Interviewer: What surface of the target does this binder cover?

Designer: A mostly helical patch, rich in lysine and arginine, on a DUF2258 domain-containing protein from Thermoprotei.

Interviewer: The target sequence is: MSVEGEQQLPNEISFKTGPVRASGYAIKLRRVVNAALREHYKSKVLNPKKVNEYVTNLNKTLYQILIDRLGVPKDLVVDISGKIVTSGDSIQIKDVEITLWDKDELLSRSVTKELREKLEKPA

The starting minibinder, 81 residues long, is: NDFDEEEFAEEFMLATQKYNEAHPNFFIVPFFDEDEEDEDSEGGIPFYVYPDESMSEEEVEQAKEEFKEFIREFVERFRRR

What is the evidence for each mutation's effect?

Designer: Structures and outcomes alike come from comparing computed models, with nothing measured. Each design is made from the baseline, the best design so far, and judged against it.

Interviewer: Up, down or flat: how does D33->E affect binding?

Designer: Flat, by prediction, so the baseline stays. Either acid at this binder loop position forms a salt bridge with target R38, and the extra length appears to add nothing.

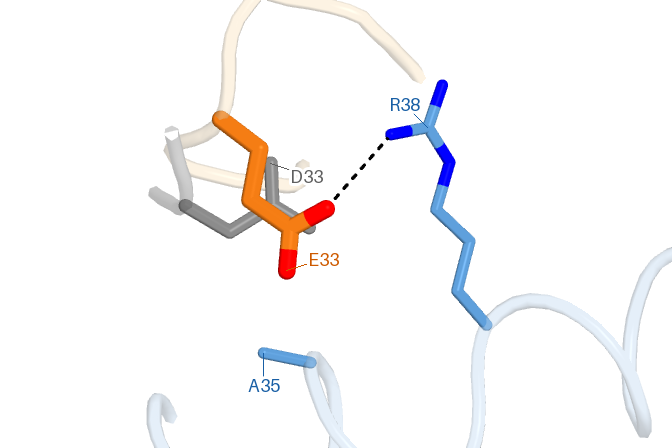
Binder D33->E beside target A35 and R38, with the old side chain gray, the new one orange and target residues blue. The close-ups each come from a single predicted structure, whose polar contacts are dashed; a bond that most other predictions lack is treated as absent in the text.

Interviewer: Is Y50->K worth pursuing?

Designer: No, it is predicted to bind far worse. Y50, on the binder's second strand, hydrogen-bonds to target N47 and rests against N47 and P48. With lysine, the binder cannot be placed reliably. A positive charge may be unwelcome on this basic surface.

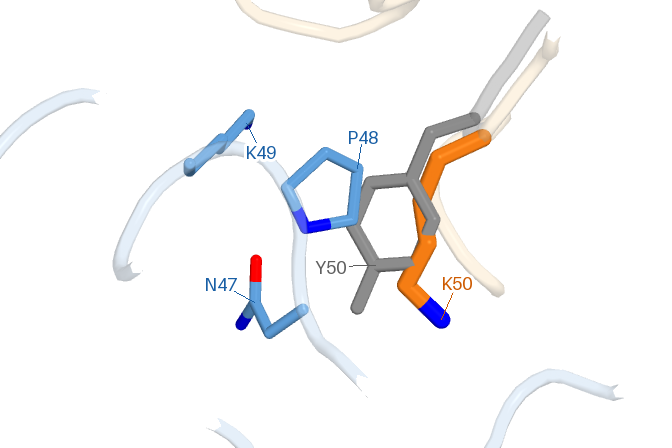
Binder Y50->K, laid onto the earlier design's pose, with target N47, P48 and K49.

Interviewer: Which direction does binding move with V29->Y?

Designer: Sharply downward in the prediction. V29, on the binder's first strand, nestles among target N34, Y41 and P48. The tyrosine design has no dependable docked structure, perhaps because the ring is too large for that space.

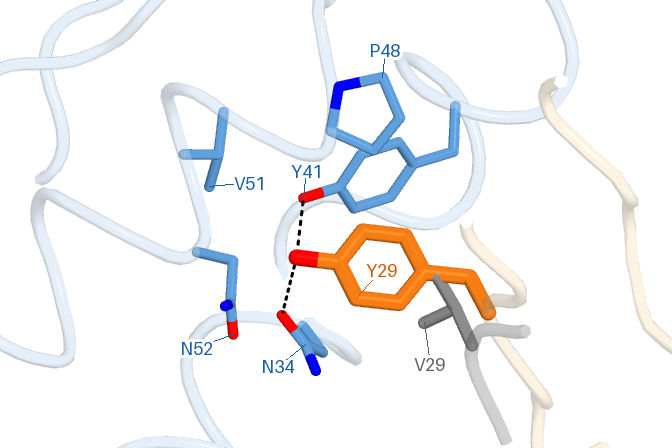
Binder V29->Y among target N34, Y41, P48, V51 and N52.

Interviewer: Does Q17->M weaken binding?

Designer: No, it strengthens predicted binding, and this design becomes the baseline. Q17, in the binder's first helix, has no consistent contact with the target, whereas methionine lies against target R30. Arginine has a hydrocarbon stem beneath its charged tip, which plausibly suits a flexible, nonpolar neighbor.

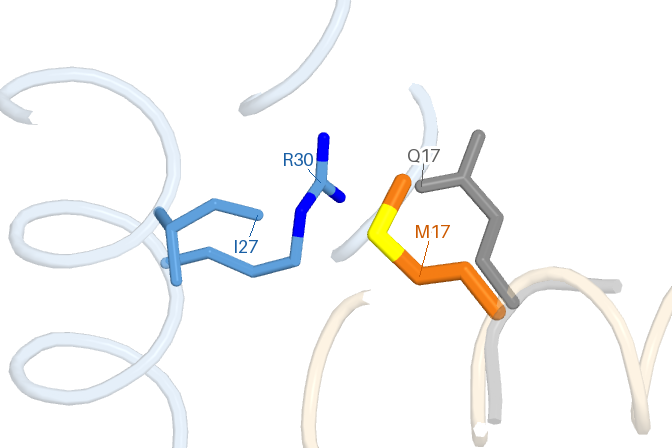
Binder Q17->M near target I27 and R30.

Interviewer: Where does F31->M land relative to the baseline?

Designer: Far below it, as modelled. F31 reaches from a binder loop to target N34, R38 and Y41, and methionine leaves the binding arrangement uncertain. Being hydrophobic seems insufficient here without the broad, rigid ring.

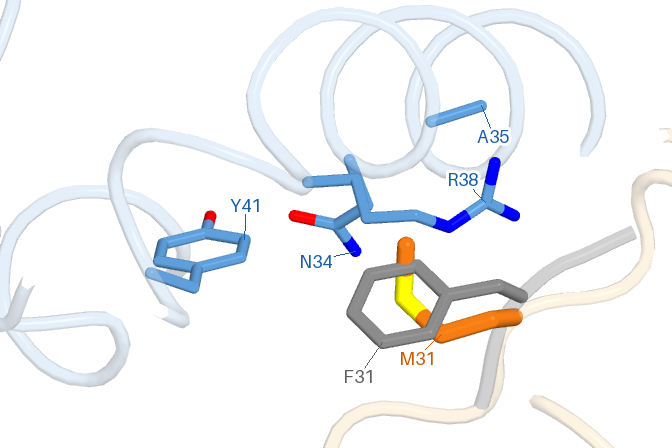
Binder F31->M with target N34, A35, R38 and Y41.

Interviewer: Is binding up, down or flat with D33->F?

Designer: Predicted flat, so D33 stays. This loop position trades its salt bridge with target R38 for packing against A35 and R38, while binder D38 gains a salt bridge with target K42. The changes may offset each other.

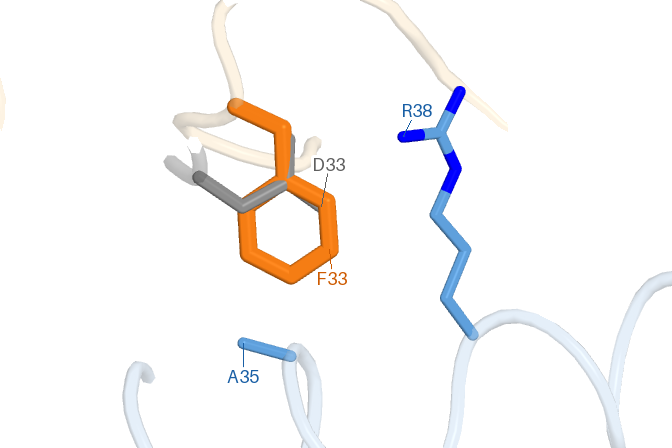
Binder D33->F next to target A35 and R38.

Interviewer: Is V29->A worth pursuing for binding?

Designer: No, expected binding is much worse. Valine's fit against target N34, Y41 and P48 gives way to an unsettled placement of the binder. Alanine probably underfills a space that tyrosine overfills.

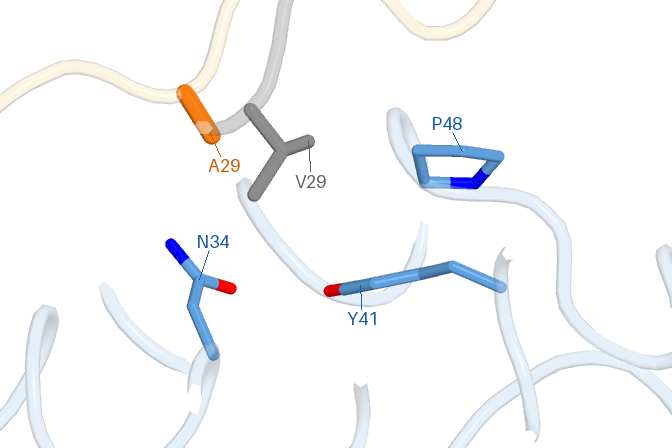
Binder V29->A with target N34, Y41 and P48.

Interviewer: Which way does binding move with E10->D?

Designer: Upward in the prediction, so D10 joins M17 in the baseline. Both acids touch target I27 from the binder's first helix, but aspartate also forms a salt bridge with target R31. The shorter chain may position its charge better. Elsewhere, binder D38 gains a salt bridge with target K42, and binder P24 loses its backbone hydrogen bond to target K49.

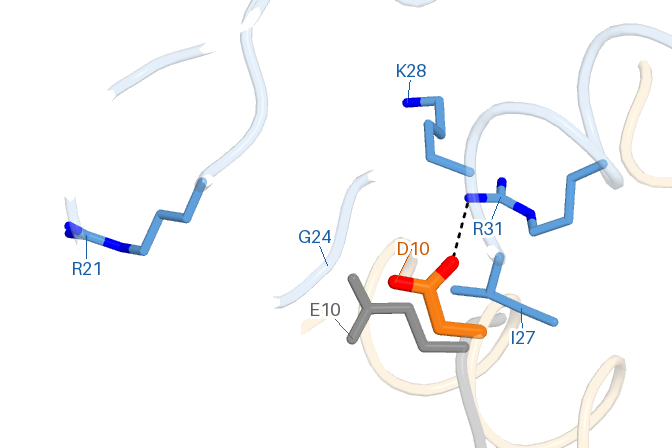
Binder E10->D near target I27, K28 and R31.

Interviewer: Does M13->E weaken binding?

Designer: Yes, it is predicted to. Either side chain, in the binder's first helix, lies against target I27, R30 and R31, though binder F32 loses touch with R31. Glutamate forms no salt bridge despite the nearby arginines, so it may pay for burying a charge without recompense.

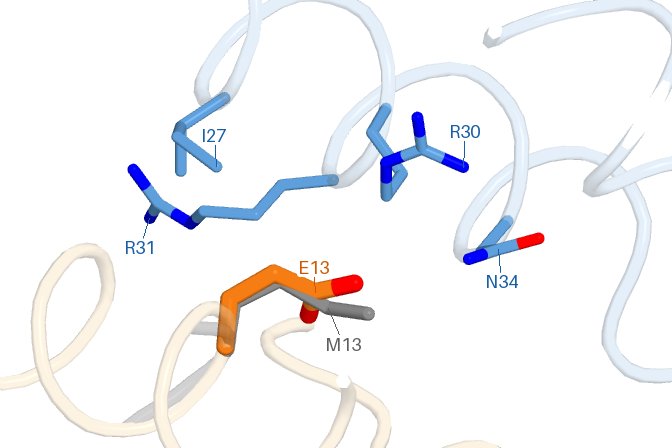
Binder M13->E among target I27, R30, R31 and N34.

Interviewer: Where does P46->V land against the baseline?

Designer: Far below it in predicted binding. P46, in a binder loop, touches target R38, and with valine no trustworthy complex emerges. Proline restricts the backbone, so it may be holding the loop in shape.

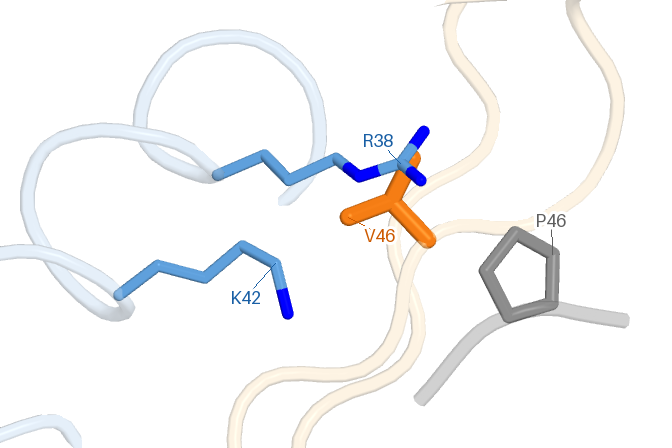
Binder P46->V, laid onto the earlier design's pose, with target R38 and K42.

Interviewer: Up, down or flat for F31->T?

Designer: Down steeply, as computed. The loop's phenylalanine covers target N34, R38 and Y41, while the threonine design cannot be docked with confidence. A small polar side chain fails as methionine does, which again suggests the ring matters.

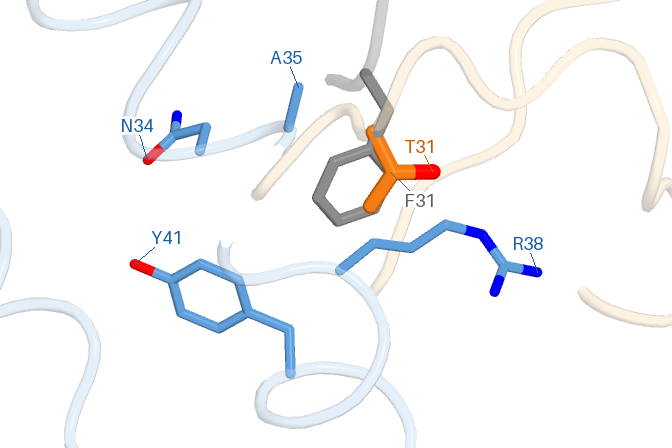
Binder F31->T beside target N34, A35, R38 and Y41.

Interviewer: Is D10->Q worth pursuing?

Designer: No, its predicted binding is worse. Glutamine keeps this helix position against target I27 but gives up the salt bridge with R31, and binder D38 loses one with target R38. Since glutamate also trails aspartate, both charge and short reach probably count.

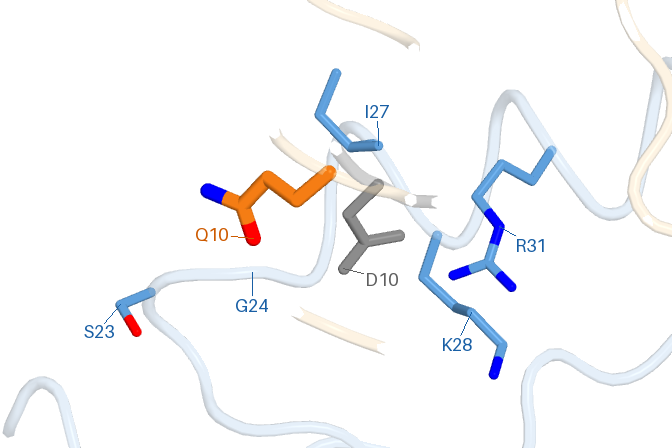
Binder D10->Q with target I27, K28 and R31.

Interviewer: Which direction does Y50->T take binding?

Designer: Upward, by prediction, and T50 enters the baseline. Tyrosine hydrogen-bonds to target N47 and touches N47, P48 and K49, while threonine on this strand meets only P48. Elsewhere, binder F31 gains target A35, binder E34 makes a backbone hydrogen bond to target R38, and binder E36 leans on that arginine. Binder V29, F31 and F32 lose target P48, N34 and R31, respectively. The smaller side chain may let the binder settle differently.

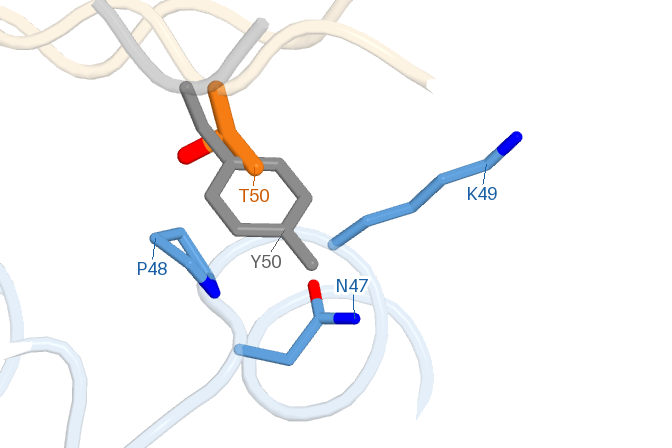
Binder Y50->T beside target N47, P48 and K49.

Interviewer: On this baseline, does M13->E weaken binding?

Designer: Yes, and the predicted loss is large. The helix position still touches target I27, R30 and R31, while binder F32 regains target R31 and binder F31 loses target A35. A buried charge remains a plausible cause, but the contacts don't explain the steeper drop.

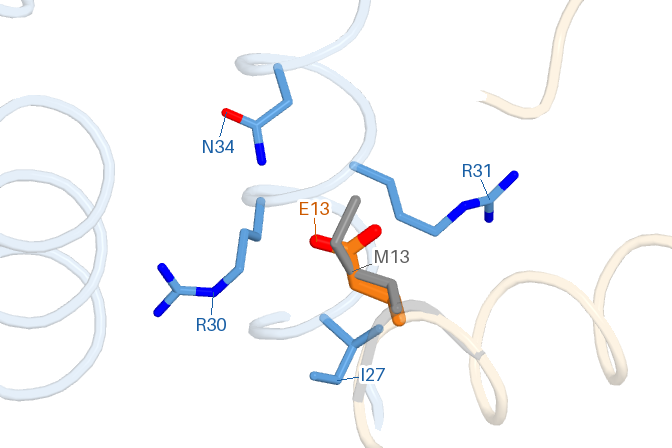
Binder M13->E with target I27, R30, R31 and N34.

Interviewer: Where does T50->F land relative to the baseline?

Designer: Below it, as modelled. Threonine touches only target P48, whereas phenylalanine also reaches Y41 and K44, and binder P24 regains its backbone hydrogen bond to target K49. Binder E36 no longer sits close to the like charge of target E39, but binder E34 and E36 both lose their contacts with target R38. A ring on this strand may cost the loop its fit.

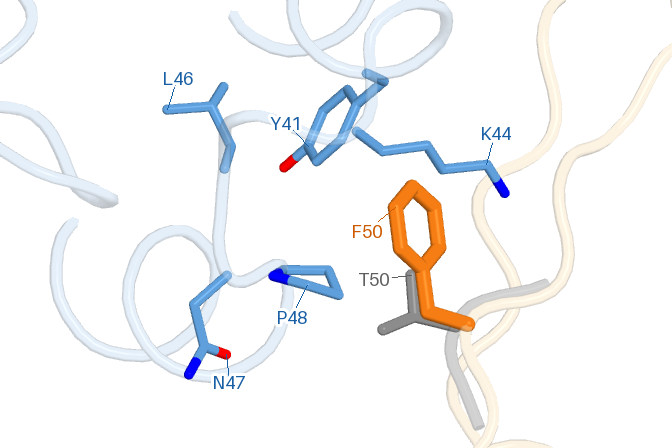
Binder T50->F among target Y41, K44, N47 and P48.

Interviewer: Does D38->E send binding up, down or leave it flat?

Designer: Far down, in the prediction. Aspartate in this binder loop forms a salt bridge with target K42, and glutamate pairs with both R38 and K42. However, binder E36 loses its packing against R38 and its salt bridge with K42. The longer acid may displace its neighbor, though that hardly explains so large a drop.

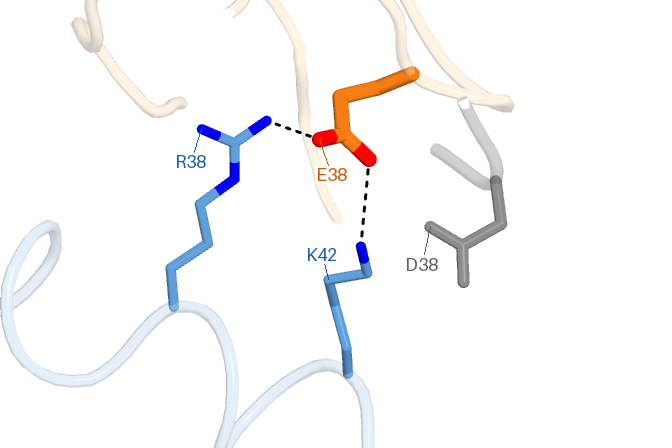
Binder D38->E with target R38 and K42, the old binder laid onto the new pose.

Interviewer: Which design is best overall?

Designer: The one carrying Q17->M, E10->D and Y50->T. It is predicted to bind far better than the start, with a confidently modelled interface. Its sequence is: NDFDEEEFADEFMLATMKYNEAHPNFFIVPFFDEDEEDEDSEGGIPFYVTPDESMSEEEVEQAKEEFKEFIREFVERFRRR

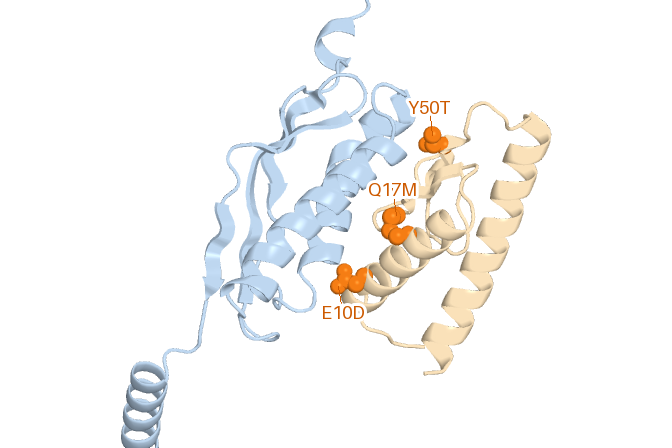
The whole final complex, with the target pale blue, the binder pale orange and side chains that differ from the start as orange spheres.

Interviewer: What does this target want from a binder?

Designer: The predictions favor nonpolar packing flanked by well-placed acids. On the binder's first helix, that means methionines at 13 and 17, together covering target I27, R30 and R31, and a short acid at 10, which joins binder E6 in pairing with target K28 and R31.

Around target Y41 and P48, they favor a medium-sized valine at binder position 29, an aromatic ring at 31 and a small, neutral threonine at 50. Binder F27 and Y48 also line this patch, though neither is varied. In the binder's loops, they favor keeping P46, and D38 facing target K42, while position 33 accepts either acid or phenylalanine.

They argue against glutamate at binder positions 13 and 38, glutamine at 10, a much larger or smaller residue at 29, losing the ring at 31, and lysine or a bulky ring at 50. A side chain that gains contacts can still lower predicted binding, so each mutation is best judged across the whole interface.